# Designing a minibinder for a Bacillus DUF370 protein

Our target is a DUF370 domain-containing protein from an unclassified Bacillus.

Target sequence: MYVHVGEDVLVQSNDIIAILDKGSVHDSPIMLEFFQIRNHEIINLSKGEYKSIIITKHQVYLSPLASNTLNKRTKYGSQQISFK

Starting minibinder: GEKKFTIFPDSPIGRKILEALSSDKKKPIILYSRSELLLFATLAILEAAFGSKNISKVKVQQAPSKESAEEQKKKAEELKNKNVEAYVLLFDD

Predicted complex (target, then binder):
């Protein structure tokens, strides 16, 4: 099963570990460190500002699609978790 | 504000992340894997869930890259035996 994650890129749904909303992690020190250190494992699919982060076993994608849009494309294979 | 993560339980790794999120937050968590990417991603998700103040209770131990799946399992069990008050998560890749 494949999910469109932007720029005609398809990712197998069973390779996807998590989809993060940009607003959920924009102030995370751990996430900021990851972007600085693991840049070679990041595939940016956005021409402008990205909206979501897709974590797979081998790659991280920055997607111009909102996390809600991606969640709808995965339907019954995912569980959304909210924190305050 | 509100933080939102979507986890994929069909992924074996996603399932283990959900287990960590459901664990007793009083217990320390030890993450064990050959994959630095998986360790980092899991730590970021746990930080968002537990807050930065509580992330110091999460320990990361990276396994050697050439370690077999059975060796990883054995070492994870050794970690459990040495840390009876901890929730040990093995991420196989």

Every structure and outcome here is a computed prediction, untested by experiment.

## The third helix and first strand

We begin with the binder's Ser52Lys, where serine makes no lasting contact. Adding it should make binding tighter, so it becomes the running best. Lysine reaches target Pro29, probably extending the interface with its longer chain.

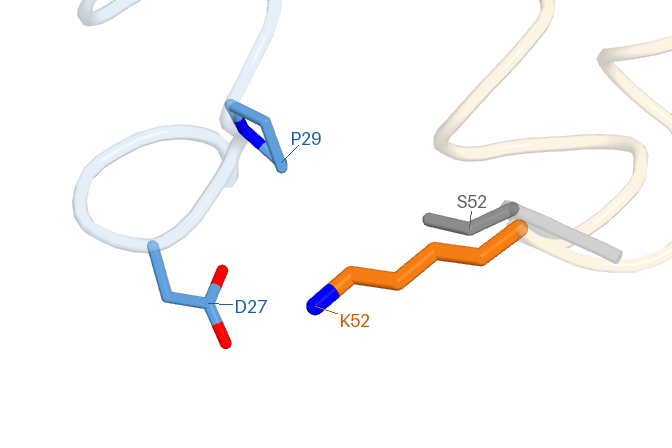
Ser52Lys beside target Asp27 and Pro29, with the old side chain gray, the new orange and target residues blue. Only one of the repeated predictions is pictured each time, with dashes for its possible hydrogen bonds; some don't hold up in repeat predictions, and the text doesn't count them.

Next comes Ile7Leu/Phe40Asn. Ile7 pairs backbones with target Gln79, and Phe40 lies against target Glu33 and Phe34. Judged against the running best, the pair confers diminished predicted binding. Leu7 gains target Ile81, but Asn40 keeps only Phe34, perhaps covering that greasy surface poorly.

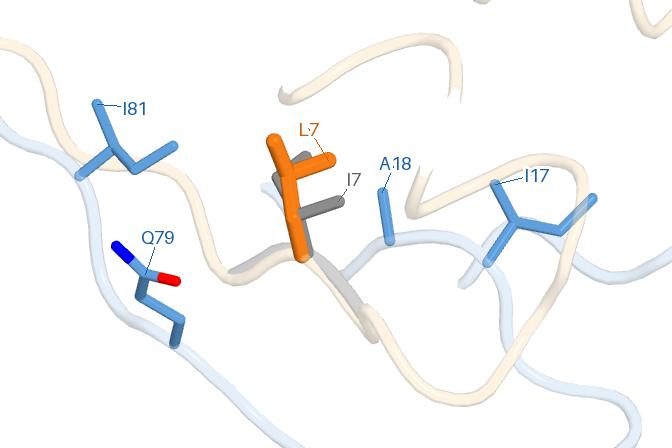
Ile7Leu with target Ile17, Ala18, Gln79 and Ile81.

Consider Phe5Thr/Thr6Val/Ile7Ser/Ile45Met. The three strand residues make backbone hydrogen bonds to target Ile81, Ile19 and Gln79, respectively, while Ile45 touches target Leu20. When this variant is modeled, the complex is greatly destabilized. The binder shifts and Val6 takes over Gln79, suggesting disrupted strand pairing, though we cannot blame one mutation.

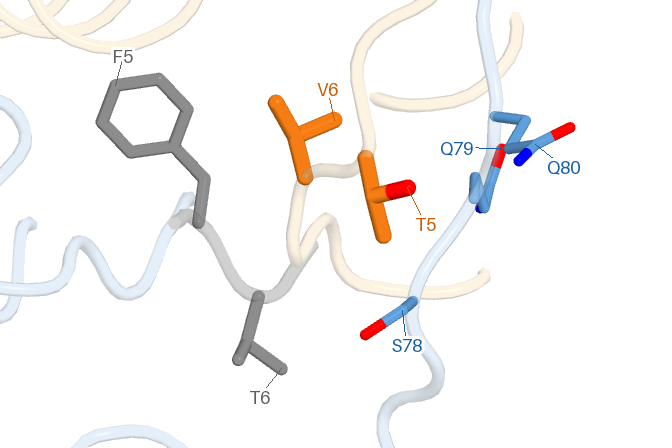
Phe5Thr/Thr6Val near target Ser78, Gln79 and Gln80, with the old binder laid onto the new pose.

Now take Ile45Thr alone, at the second helix's contact with target Leu20. Adding it should make binding much weaker. Threonine touches target Ala18 and Leu20, but the binder moves and its Phe5 loses Leu20. A smaller, polar residue probably suits this hydrophobic spot badly.

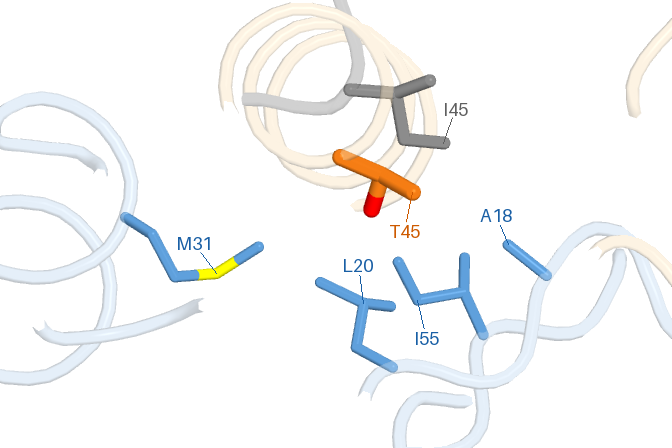
Ile45Thr with target Ala18, Leu20, Met31 and Ile55.

With Phe8Glu, we replace a ring nestled among target Ile16, Ile17, Ile19, Thr74 and Ser78. Against the running best, it confers sharply diminished predicted binding. No reliable arrangement emerges, possibly because burying a charge among those isoleucines is costly.

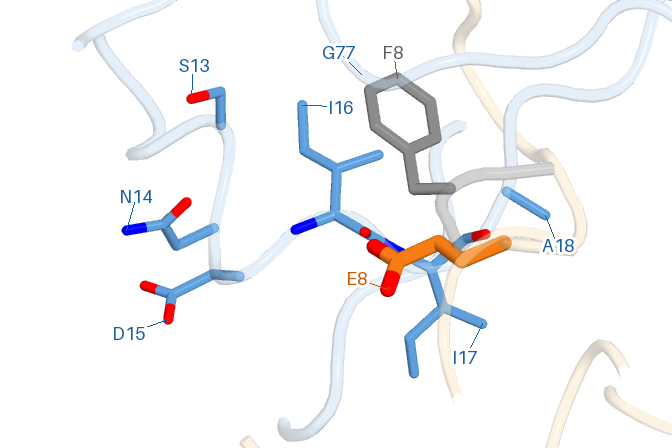
Phe8Glu laid onto the earlier design's pose, near target Ile16, Ile17 and Gly77.

## The second helix and neighboring strand

In Leu43Phe/Ala48Ser, Leu43 starts against target Ile30, and Ala48 has no steady partner. When the pair is modeled, the complex is destabilized. Phe43 keeps Ile30 and Ser48 grazes target Ser24 and Phe83, so the contacts offer little explanation.

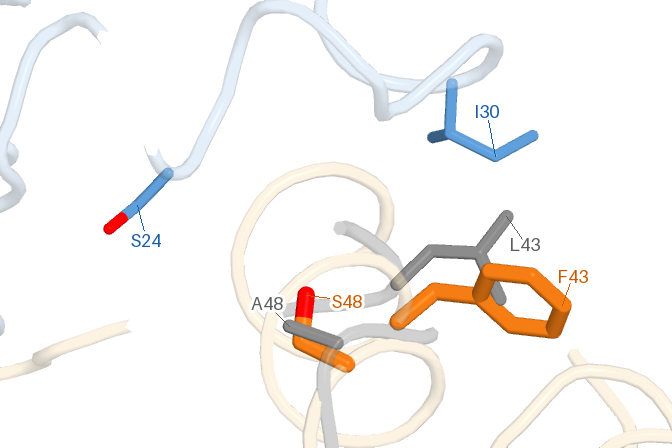
Leu43Phe/Ala48Ser with target Ser24 and Ile30.

We turn to Phe8Asn/Leu37Met. Phe8 sits among the target's isoleucines, and Leu37 meets target Phe34, Glu41, Gln59 and Val60. Adding these should make binding tighter, and we carry both forward. Neutral Asn8 keeps the backbone bond to target Ile17 and hydrogen-bonds to Ile16's backbone, while Met37 adds target Lys57 and His58. Either gain could be responsible.

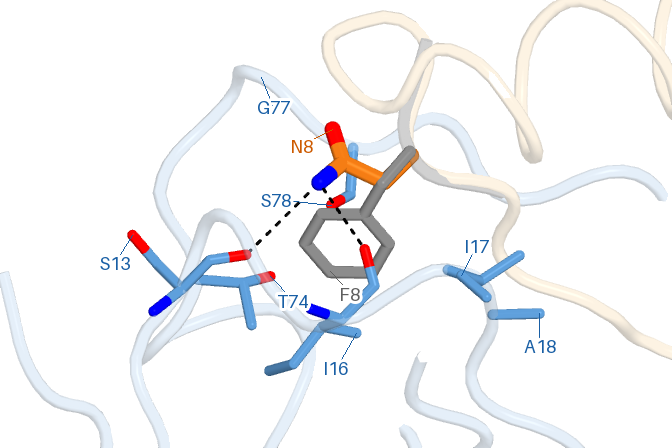
Phe8Asn with target Ile16, Ile17, Thr74 and Ser78.

Next is Glu2Gln/Asn8Leu/Ile17Leu/Glu47Phe. Glu2, Asn8 and Glu47 hydrogen-bond to target Ser82, Ile16 and Ser28, respectively, and the binder's Ile17 grazes the target's Ile17. Judged against the running best, this set confers greatly diminished predicted binding. Phe47 rests on target Ser28, Pro29 and Ile30, but those hydrogen bonds vanish, plausibly letting the binder shift as it does.

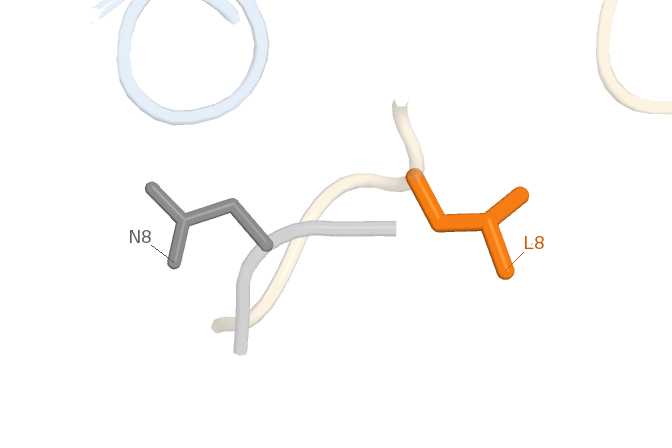
Asn8Leu, with the old binder laid onto the new pose.

Take Ile7His/Asp92Gln. Ile7 brushes target Ile17, Ala18, Gln79 and Ile81, and Asp92 skims target Lys57. When these are modeled, the complex is severely destabilized, with no dependable placement. Histidine may fit the greasy surroundings poorly, but the mutations cannot be separated.

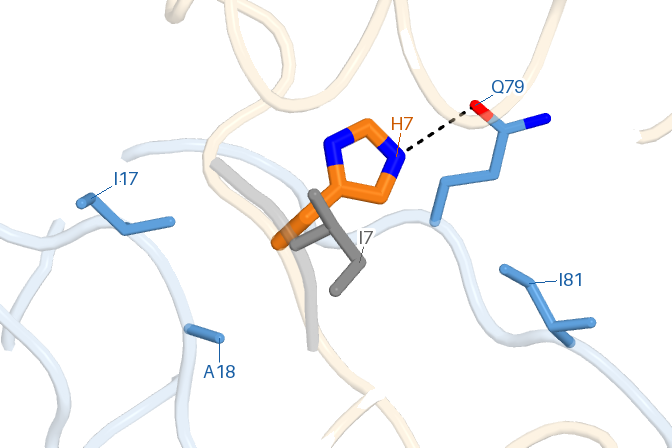
Ile7His with target Ile17, Ala18, Gln79 and Ile81.

Now consider Met37Phe/Phe40Met/Ala48Val. Met37 spans target Phe34, Glu41 and Lys57 through Val60; Phe40 covers target Ile30, Glu33 and Phe34; Ala48 grazes target Ser24 and Phe83. Adding the trio should make binding tighter, giving a new running best. Phe37 adds target Arg38, Met40 meets target Phe34, Ile37 and Arg38, and Val48 reaches target Leu20. Together they probably fill this face better.

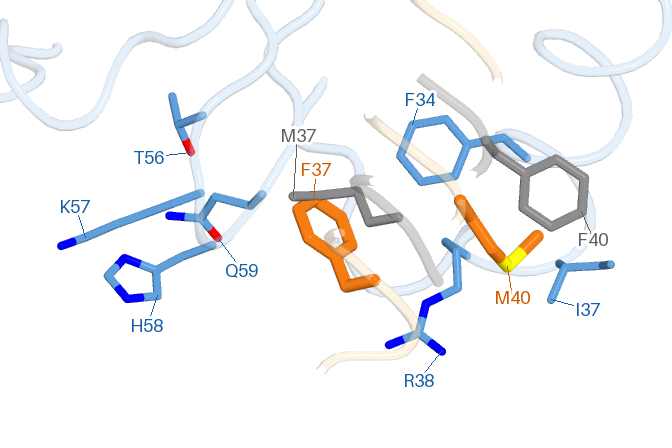
Met37Phe/Phe40Met with target Phe34, Ile37, Arg38 and Lys57.

Leu43Lys changes a neighbor of target Ile30. Judged against the running best, it confers essentially no change in predicted binding, so leucine stays. Lysine retains the contact, presumably through its hydrocarbon stem.

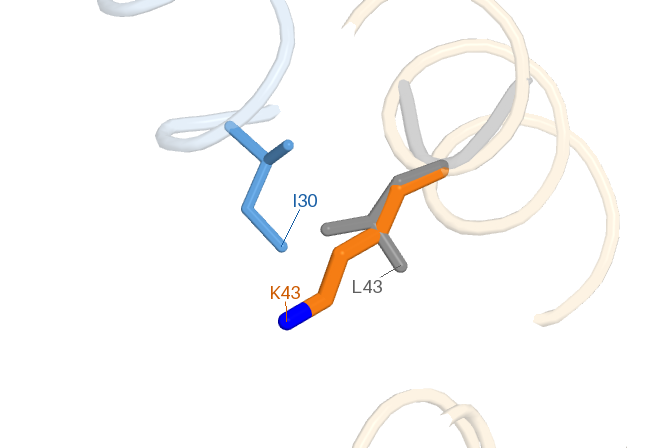
Leu43Lys with target Ile30.

With Phe37Ile/Val48Ala, we alter the broad contact around target Phe34 and the contact with target Leu20. When the pair is modeled, the complex is destabilized. Ile37 keeps only target Phe34, Glu41 and Val60, and Ala48 loses Leu20. Both are likely too small to cover the same surface.

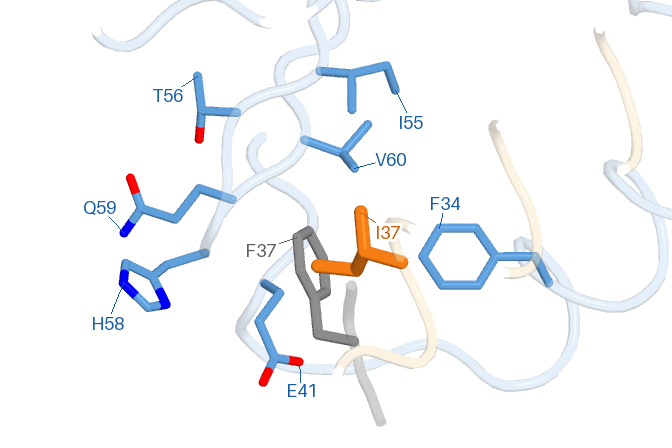
Phe37Ile with target Phe34, Glu41, His58, Gln59 and Val60.

## The strand, its loop and the helices

In Thr6Ile/Asp10Ile, Thr6 begins with hydrogen bonds to target Ile19 and Asn71, while Asp10 grazes target Asn14. Adding these should make binding about the same, and neither is kept. Ile6 retains the backbone bond to Ile19 but loses the bond to Asn71, and Ile10 meets target Asn14 and Thr74. Gains and losses may cancel.

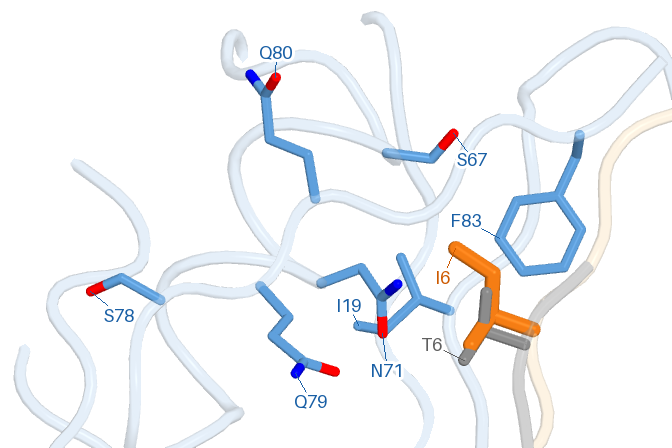
Thr6Ile with target Ile19, Ser67, Asn71 and Ser78.

Next comes Phe37Asn/Leu43Ile/Ala49Ile. Phe37 holds its broad patch, Leu43 touches target Ile30, and Ala49 touches target Phe83. Against the running best, this variant confers greatly diminished predicted binding. Both isoleucines keep those partners, but Asn37 retains only target Arg38, now with a hydrogen bond. The lost coverage is a likely contributor, though it is not isolated.

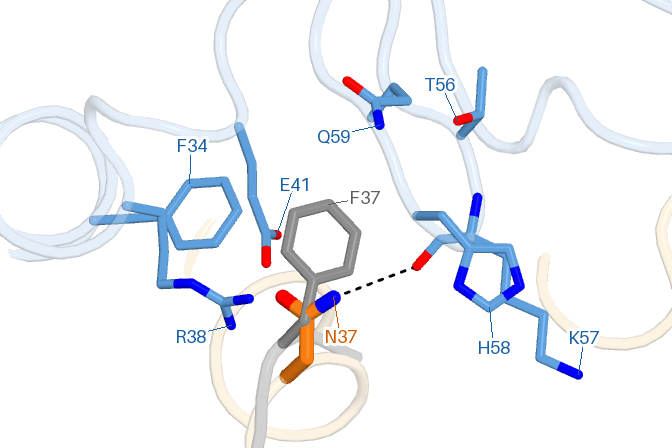
Phe37Asn with target Phe34, Arg38, Glu41 and Lys57.

Consider Phe5Asn/Pro9Ala/Ala44Gly/Lys52Gln. On the target, Phe5 touches Leu20, Ile81 and Phe83; Pro9 skims Ser78 and Gln79; Ala44 meets Ile30, Met31 and Phe34; and Lys52 touches Pro29. When these are modeled, the complex is stabilized, and we keep the set. Asn5 hydrogen-bonds to target Ser24 and the backbones of Asp21, Phe83 and Lys84. Ala9, with the backbone NH that proline lacks, pairs with Gln79, and Gln52 bonds to target Asp27's backbone. Together these probably outweigh Gly44's fainter contacts.

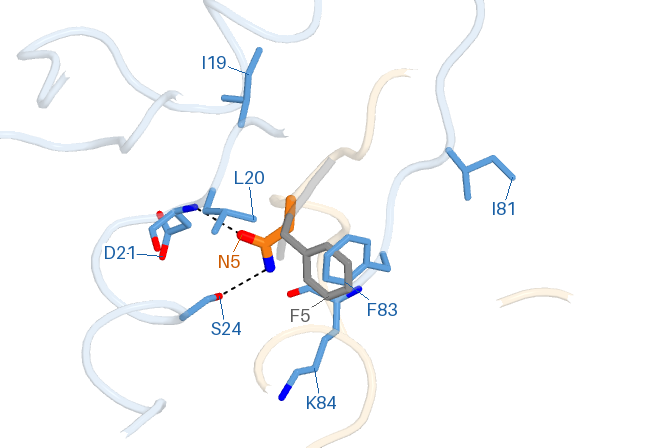
Phe5Asn with target Leu20, Asp21, Ser24, Phe83 and Lys84.

Ser22Ala/Lys57Arg changes two binder residues without lasting target contacts. Adding them should make binding no different, so the running best stands. Neither replacement engages the target, which probably explains the result.

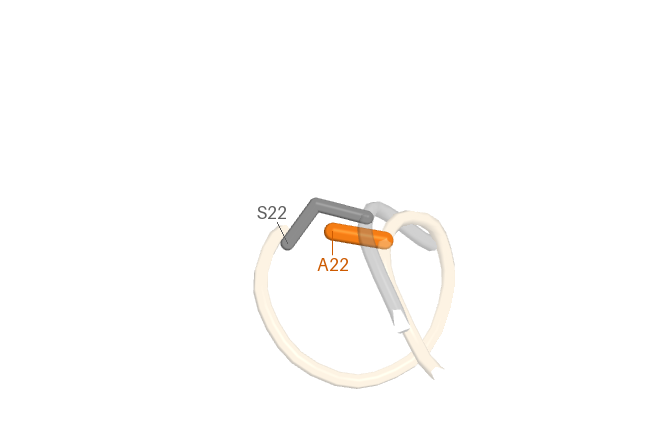
Ser22Ala, with no target residue close enough to draw.

## What the target wants

The best design carries Phe5Asn, Phe8Asn, Pro9Ala, Leu37Phe, Phe40Met, Ala44Gly, Ala48Val and Ser52Gln. Its modeled interface is confident, and its predicted binding is far better than at the start.

Final sequence: GEKKNTINADSPIGRKILEALSSDKKKPIILYSRSEFLLMATLGILEVAFGQKNISKVKVQQAPSKESAEEQKKKAEELKNKNVEAYVLLFDD

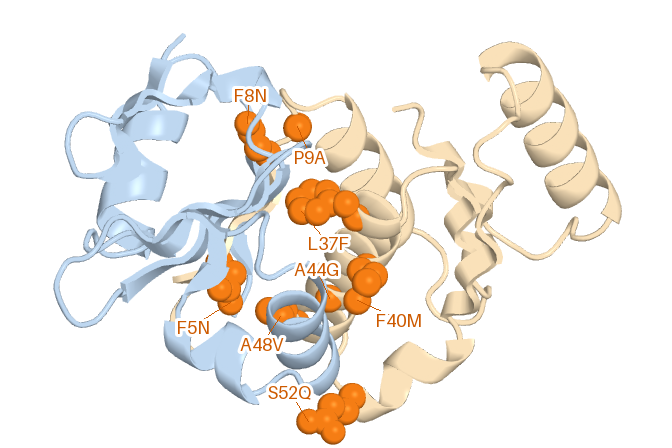
The final complex, with the target pale blue, the binder pale orange and side chains differing from the start as orange spheres.

The predictions favor a binder strand, positions 4 through 9, pairing with target Ile17 and Ile19 on one side and Gln79, Ile81 and Phe83 on the other. Neutral hydrogen-bonding side chains suit positions 5 and 8, with isoleucine at 7 and a free backbone NH at 9.

On the second helix, they favor a large hydrophobic residue at 37, against target Phe34 and Lys57 through Val60, and nonpolar side chains at 40, 45 and 48, covering target Phe34, Ile55 and Leu20. Position 43 tolerates lysine, and 52 benefits from a chain long enough to reach target Pro29. Most of these preferences come from combined mutations and remain tentative. The clearest predicted liabilities, each tested alone, are glutamate at 8 and threonine at 45; shrinking 37 and disturbing the strand pairing also look best avoided.